The target is a plasmid stabilization protein from the Microgenomates group, possibly a single domain of it.

Target sequence: MTYQIFYVESVLEDIQRLDNVTKKRLKKKIEIYIKNPLRYASKLISPSLGTYRWRIGNYRVVFDLKDKQVIILKIKHRREIYR

Starting nanobody, numbered sequentially along the chain: QVQLQESGGGLVQAGGSLRLSCAASERIFSDFDMGWFRQGPGKEREFAAAISSDDGSTYYADSVKGRFTISRDNDKNTVYLQMNSLKPDDTAVYYCAALYRLGPIDISDERLYNYWGQGTQVTVSS

The predicted pose of the binder on its target:
């Protein structure tokens, strides 16, 4: 089954701060992960959010999964997670 | 802060041809899928054509397939819409738009497009 992918507008800002090599790696990995989103995901500890996370190098992609939709909420460097 | 600029609109007789251009910044052109949408008088905006930044694949609405051709010029950061065999029903404001694609998406879904030009009027007289 094919999942649809969406992202909130602030994610475009997150992406624009990345260098070109990182952008290309992000796109490639997301195309793979979207085929089976939960296989590559960790569930975040906060159960009230129900939010999942992909690891792509030093970056983390935080998303919600709703029906057949992946909604990307953040793309942040792993060190920015504490923020 | 990202700019898309359409040009090439105008008045043309039915059966004629017109080429629209959309100039984009290098940053948009290299990373974004580019599309054309149109809105005719009293109608909702609809998808016309798109071209993928990844592999150059093209997509067309059924209503324009075979008559319109989308293409890109990487040296000029410009996307073209060649419109042949024009009909009065093709009369519309044509908008250029750019979409940053993450994963598979419906490239015809206008809600996914991040940036939009101001539009250029195409009028096809009978």
């Amino acid at each position: 089954m094919t999942y649809q992918i969406f992202y909130v507008e602030s994610v475009l800002e997150d992406i624009q701060r990345l260098d070109n090599v990182t952008k290309k790696r992000l796109k490639k990995k997301i195309e793979i992960y979207i085929k089976n989103p939960l296989r590559y995901a960790s569930k975040l500890i906060s159960p009230s959010l129900g939010t999942y996370r992909w690891r792509i190098g030093n970056y983390r992609v935080v998303f919600d999964l709703k029906d057949k939709q992946v909604i990307i909420l953040k793309i942040k460097h792993r060190r920015e997670i504490y923020r | 802060q990202v700019q898309l600029q359409e040009s090439g609109g105008g008045l043309v007789q039915a059966g004629g041809s017109l080429r629209l251009s959309c100039a984009a910044s290098e940053r948009i052109f290299s990373d974004f899928d580019m599309g054309w949408f149109r809105q005719g008088p009293g109608k909702e905006r609809e998808f016309a054509a798109a071209i993928s930044s990844d592999d150059g694949s093209t997509y067309y609405a059924d209503s324009v397939k075979g008559r319109f051709t989308i293409s890109r010029d990487n040296d000029k950061n410009t996307v073209y819409l060649q419109m042949n065999s024009l009909k009065p029903d093709d009369t519309a404001v044509y908008y250029c738009a750019a979409l940053y694609r993450l994963g598979p998406i419906d490239i015809s879904d206008e809600r996914l497009y991040n940036y939009w030009g101001q539009g250029t009027q195409v009028t096809v007289s009978s």

Every structure and effect described here is a computational prediction, and none has been confirmed by experiment.

## Step 1: Positions 100 and 114

Q: What does Y100W/N114I do in the binder's CDR3 loop?

A: Predicted affinity falls. The pose shifts, and W100 keeps the tyrosine's backbone hydrogen bond to target Y7 while leaving target L12 and reaching L18, K23 and L26. I114 cannot make the asparagine's side-chain hydrogen bond, and the link from this position to target Y7 disappears, although its backbone now bonds to target Q16. The new contacts apparently fail to offset the losses, and the starting design remains the current lead.

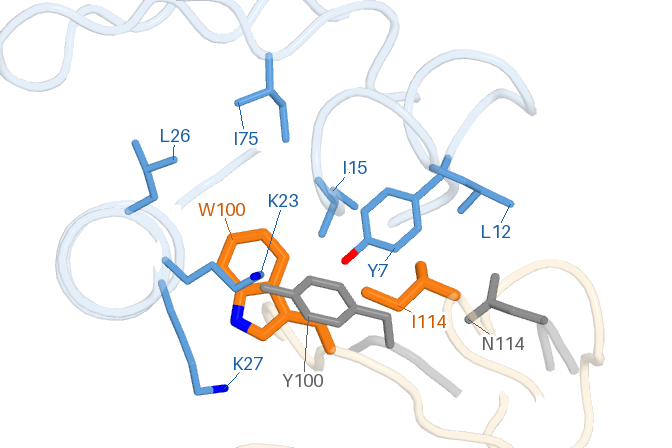
Y100W/N114I near target Y7, L12, I15 and K27, with old side chains gray, new ones orange and target residues blue. Throughout, dashed lines are the polar contacts of just the one model drawn; a bond that most other predictions lack is treated as absent in the text.

## Step 2: Positions 54 and 102

Q: How does the binder fare with D54Y/L102T?

A: Predicted affinity falls, so neither substitution is kept. D54Y removes a negative charge close to target E31, but the tyrosine finds no steady partner. T102 retains the leucine's contacts with target Y7 and I30 and adds a hydrogen bond to Y7, while binder Y100 loses its own bond to that residue. A small polar side chain may suit this hydrophobic patch less well than leucine.

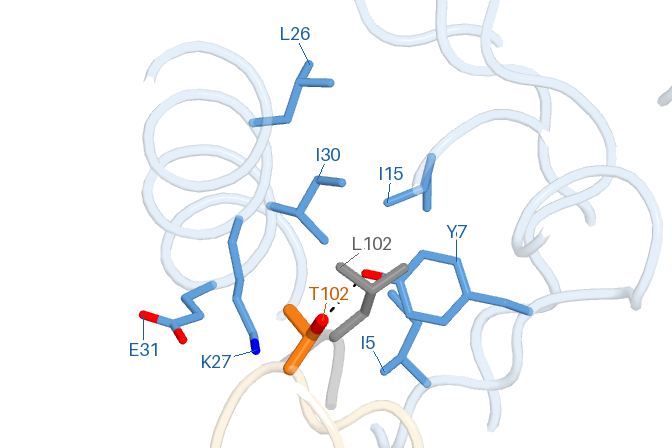
L102T beside target I5, Y7, I30 and E31.

## Step 3: Positions 104 and 115

Q: What happens with P104V/Y115I?

A: Predicted affinity falls sharply, and the binder can no longer be placed reliably. In the current lead, P104 rests against target I34 and Y115 against target L12. Both replacements are hydrophobic, so the problem may be shape or the loss of proline's rigidity.

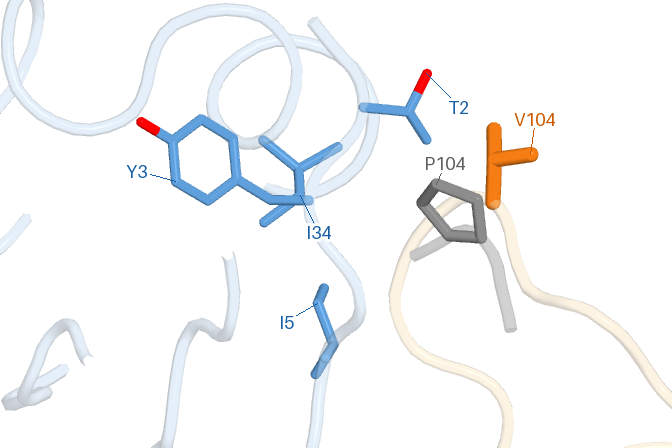
P104V with target T2, Y3, I5 and I34.

## Step 4: Positions 100 and 103

Q: What is the effect of Y100F/G103Y?

A: There is a large fall in predicted affinity, with no dependable pose. Binder Y100 lies against target L12, I15 and K27, and phenylalanine removes only its hydroxyl. G103 just grazes target I5, I30 and E31, where a tyrosine could crowd the loop, though the pair cannot establish that.

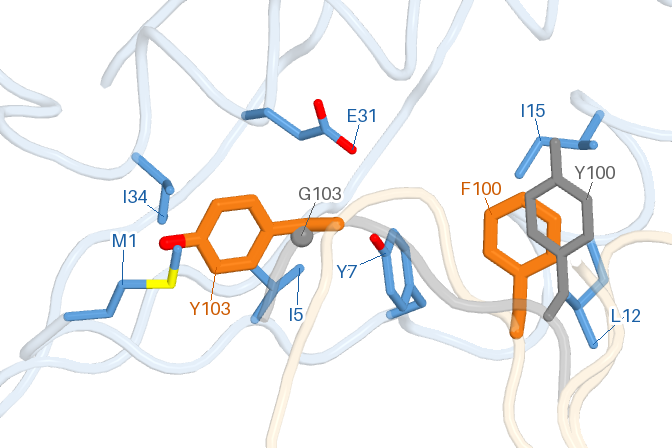
Y100F/G103Y among target I5, Y7, L12, I15 and E31.

## Step 5: Positions 105 and 115

Q: Where does I105Y/Y115D take the design?

A: Predicted affinity drops steeply, leaving the pose uncertain. Binder I105 only brushes target I5, while Y115 covers target L12. Aspartate swaps that aromatic ring for a charge, plausibly a poor partner for leucine, but the bulkier Y105 may also contribute.

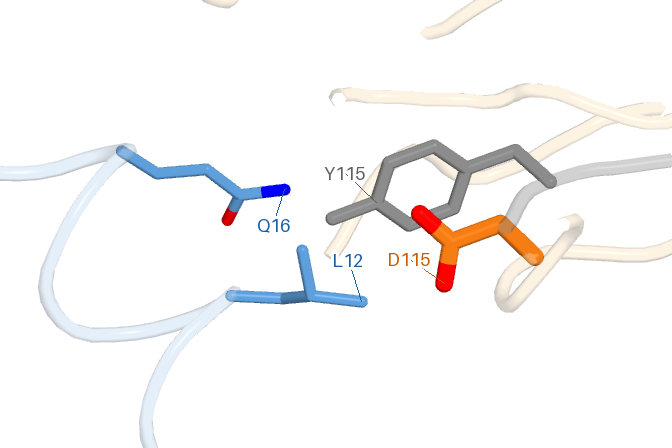
Y115D next to target L12 and Q16.

## Step 6: Positions 31 and 104

Q: How does D31Y/P104I compare with the current lead?

A: Its predicted affinity is much lower, and no convincing complex forms. D31, in the binder's CDR1, makes a salt bridge with target K23 and a backbone hydrogen bond to target K27. Tyrosine cannot supply that charge, and P104I simultaneously replaces the proline against target I34.

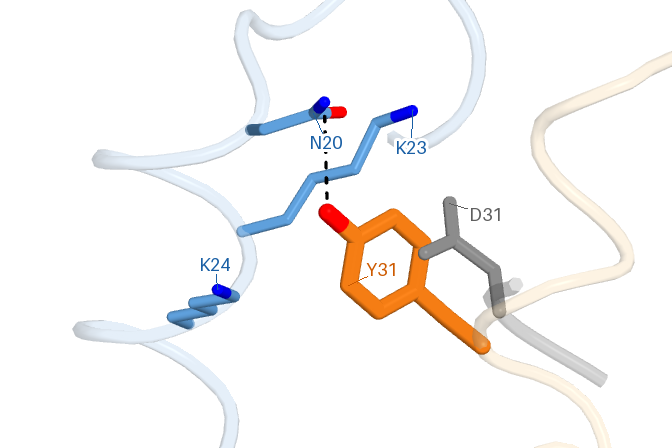
D31Y facing target N20, K23 and K24.

## Step 7: Positions 101 and 102

Q: What comes of R101K/L102Y?

A: Predicted affinity falls a long way, without a trustworthy pose. Binder R101 forms a salt bridge with target E31, and lysine preserves the charge but changes its reach and geometry. Tyrosine may also be too large for the space L102 occupies against target Y7 and I30.

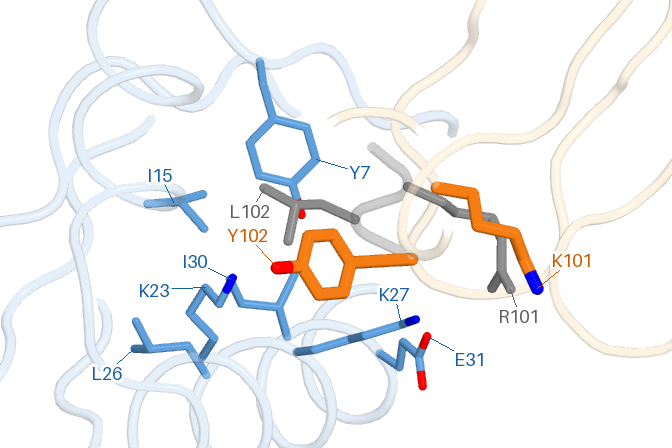
R101K/L102Y near target Y7, K27, I30 and E31.

## Step 8: Positions 104 and 105

Q: How does the interface respond to P104S/I105V?

A: Predicted affinity falls heavily, and the binder's placement becomes unclear. Valine trims a side chain that hardly reaches target I5. Serine removes the proline ring from target I34 and loosens the backbone, which seems the likelier cost, although it is not tested alone.

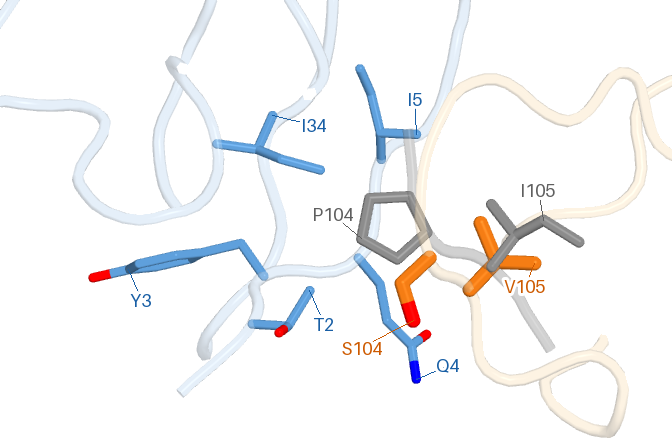
P104S/I105V alongside target Q4, I5 and I34.

## Step 9: Positions 32 and 104

Q: What does F32T/P104W change?

A: It brings a steep fall in predicted affinity and no reliable pose. Threonine removes the binder ring that meets target L12, while tryptophan puts a much larger group where proline meets target I34. Either could upset the fit, so the starting design still leads.

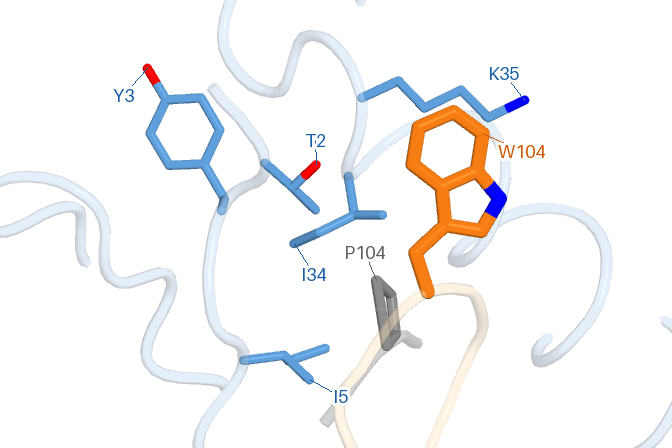
P104W near target I5, I34 and K35.

## Step 10: Positions 100 and 114

Q: What happens with Y100W/N114S?

A: Predicted affinity rises, and this becomes the current lead. In a shifted pose, W100 keeps the backbone hydrogen bond to target Y7 and lies against target I15, K23 and K27. S114 gives up the asparagine's contacts with target Y7 and L12 for a backbone hydrogen bond to target Q16. Binder D31 moves its salt bridge from target K23 to K24, binder E26 bonds to target N20, and the backbone of binder R101 bonds to target K27.

This design differs from step 1 only at position 114, so alongside W100, serine is favored over isoleucine. Both bond to target Q16, which suggests that the smaller side chain is easier to accommodate.

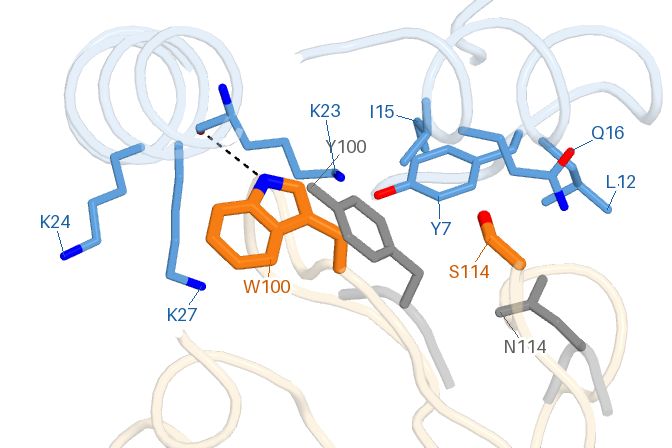
Y100W/N114S with target Y7, I15, Q16, K23 and K27.

## Step 11: Positions 105 and 114

Q: How does I105L/S114G affect the current lead?

A: Predicted affinity rises, and both substitutions are carried forward. G114 preserves the backbone hydrogen bond to target Q16, which needs no side chain. L105 only skims target Q4 and I5, whereas isoleucine sat against I5 in the previous lead. Meanwhile binder L102 gains contact with target I5, and binder R111 with target F6. The loop may be settling more comfortably, but neither substitution can take the credit alone.

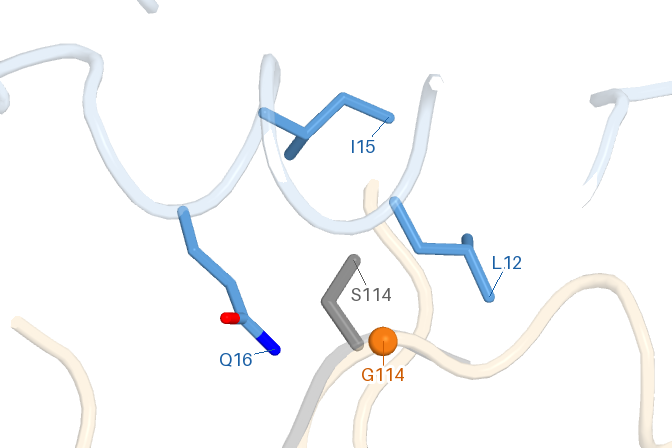
S114G beside target L12, I15 and Q16.

## Step 12: Positions 31 and 109

Q: What follows from D31W/D109N?

A: Predicted affinity falls sharply, and the pose is no longer well defined. Binder D31 pairs with target K24 and rests against target K27, while D109 has only slight contact with target F6. Both substitutions remove a negative charge, and losing the one that faces the lysines is the more obvious suspect.

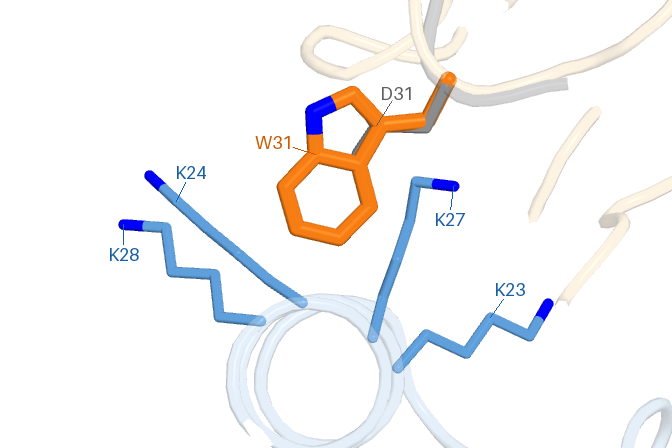
D31W facing target K23, K24, K27 and K28.

## Step 13: Positions 104 and 105

Q: What is the result of P104V/L105S?

A: The fall in predicted affinity is large, and the pose shifts. In the current lead, P104 sits against target T2 and Q4 and makes a backbone-to-backbone hydrogen bond with target I5. Valine keeps only the T2 contact, and S105 merely grazes target I5. Farther away, binder D31 loses target K24 and K27, and binder F32 loses target K23. This part of CDR3 may therefore help position the whole nanobody.

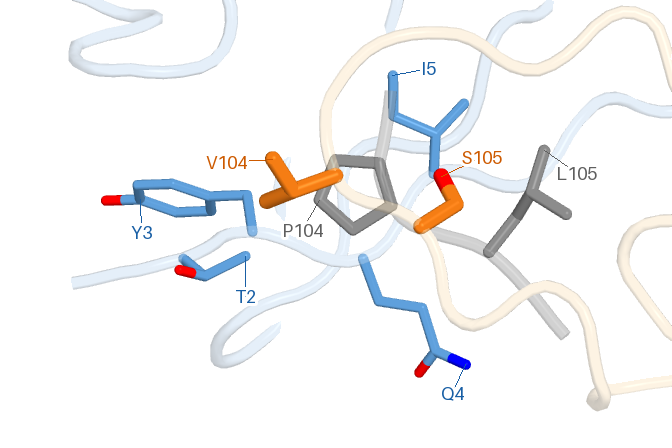
P104V/L105S along target T2, Y3, Q4 and I5.

## Step 14: Positions 102 and 105

Q: How does L102Q/L105E fare?

A: Predicted affinity drops substantially, with no credible pose. Binder L102 nestles among target I5, Y7, K27 and I30, and L105 sits loosely near target Q4 and I5. Putting an amide and a charge beside this largely hydrophobic surface probably costs favorable contacts with water without replacing them.

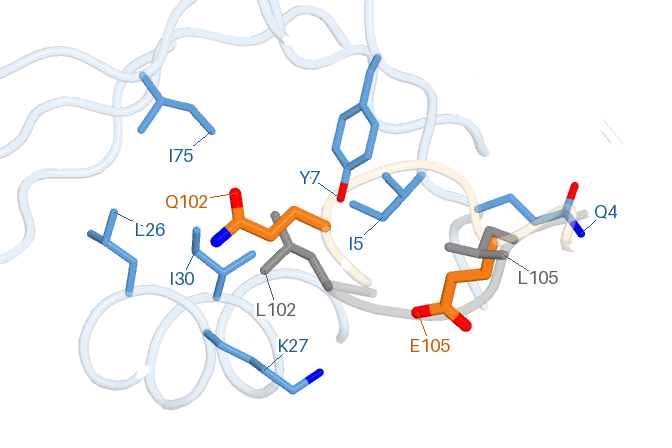
L102Q/L105E, laid onto the earlier design's pose, with target Q4, I5, Y7 and I30.

## Step 15: Positions 101 and 115

Q: What does R101W/Y115W do?

A: Predicted affinity falls steeply, and the binder finds no settled position. Y115 now lies against target I15 and Q16 and hydrogen-bonds to target K23, an arrangement tryptophan may not reproduce. Binder R101 bonds to target K27 through its backbone, so that contact does not explain what replacing its side chain costs.

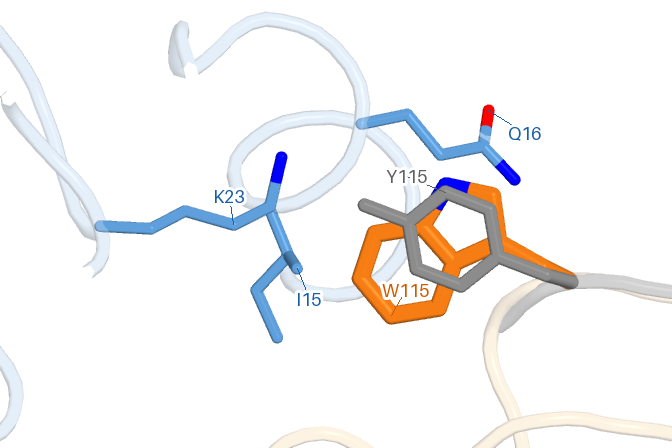
Y115W, laid onto the earlier design's pose, near target I15, Q16 and K23.

## Step 16: Positions 101 and 102

Q: And what about R101W/L102K?

A: Predicted affinity falls far below the current lead's, and the pose is unreliable. Tryptophan adds bulk at the residue whose backbone holds target K27. Lysine brings a positive charge into the leucine's hydrophobic site, next to that same target lysine, a plausible mismatch.

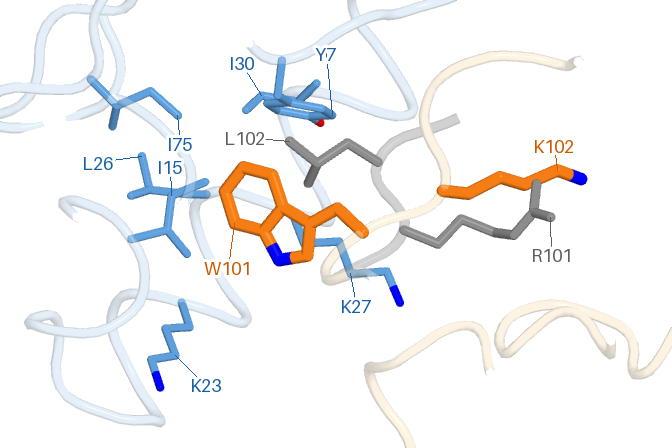
R101W/L102K among target Y7, L26, K27 and I30.

## Step 17: Positions 102 and 104

Q: What is the outcome of L102F/P104F?

A: A large fall in predicted affinity results, with no dependable placement. Phenylalanine keeps both positions hydrophobic, but its ring may crowd the L102 site by target I5 and Y7, or disturb the backbone pairing between P104 and target I5.

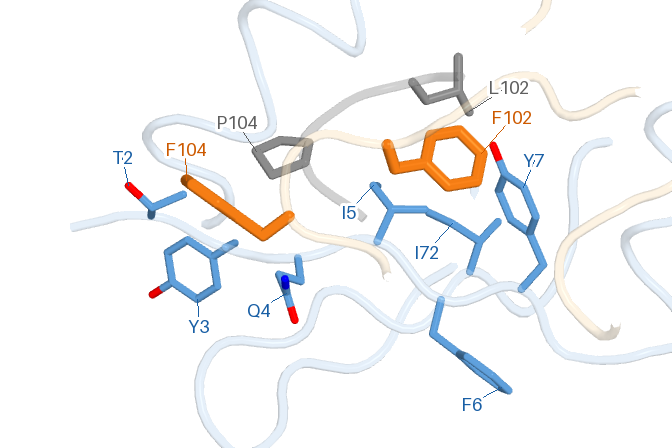
L102F/P104F, laid onto the earlier design's pose, along target T2, Q4, I5 and Y7.

## Step 18: Positions 102 and 115

Q: How does L102W/Y115E compare?

A: Predicted affinity falls markedly, and the complex is poorly defined. Tryptophan may overfill the leucine's space between target I5, Y7 and I30. Glutamate could in principle pair with target K23, but it gives up the tyrosine ring that covers target I15 and Q16.

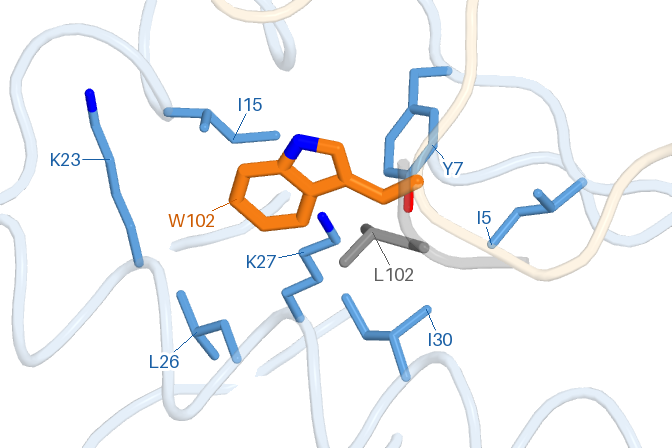
L102W among target I5, Y7, K27 and I30.

## Step 19: Positions 100 and 104

Q: What happens with W100I/P104T?

A: Predicted affinity falls sharply, without a reliable pose. In the current lead, W100 spans target I15, L18, K23, L26 and K27, a surface isoleucine is probably too small to cover. Threonine also replaces the proline paired with target I5, so the causes cannot be separated.

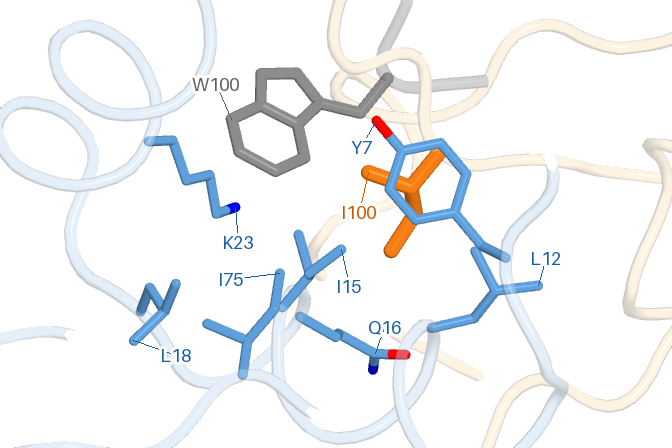
W100I near target Y7, I15, L18 and K23.

## What this target wants

The best design comes from step 11 and carries Y100W/I105L/N114G. Its predicted affinity is far above the starting design's, and its interface is modelled with moderate confidence.

Final sequence: QVQLQESGGGLVQAGGSLRLSCAASERIFSDFDMGWFRQGPGKEREFAAAISSDDGSTYYADSVKGRFTISRDNDKNTVYLQMNSLKPDDTAVYYCAALWRLGPLDISDERLYGYWGQGTQVTVSS

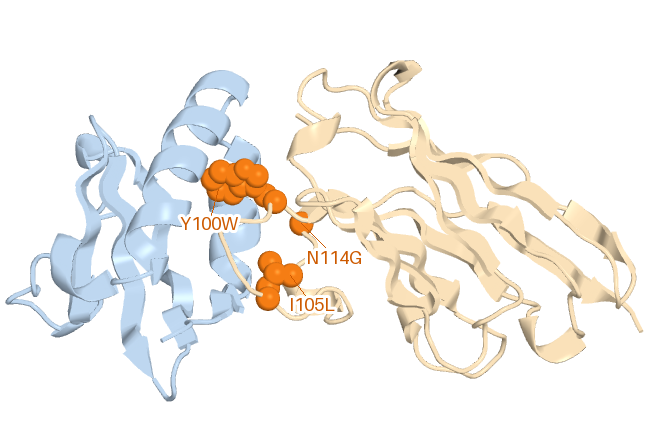
The final complex, with the target pale blue, the binder pale orange and side chains that differ from the start as orange spheres.

The predictions favor an interface carried by CDR3. They favor a large aromatic at binder position 100, against target I15, L18, L26 and the stems of K23 and K27, and leucine at 102, among target I5, Y7 and I30. At 114 they favor a small residue whose backbone bonds to target Q16. Binder P104 pairs with the target strand at I5, R111 and L112 meet target F6, and Y115 combines contact with target I15 and a hydrogen bond to K23. In CDR1, acidic D31 complements target K24, supported by E26 at target N20 and F32 at target K23.

The predictions argue against replacing binder P104, R101 or Y115, removing the charge at 31, putting polar or aromatic residues at 102, or pairing W100 with isoleucine at 114. Because substitutions come in pairs, most of these preferences are inferred from recurring patterns.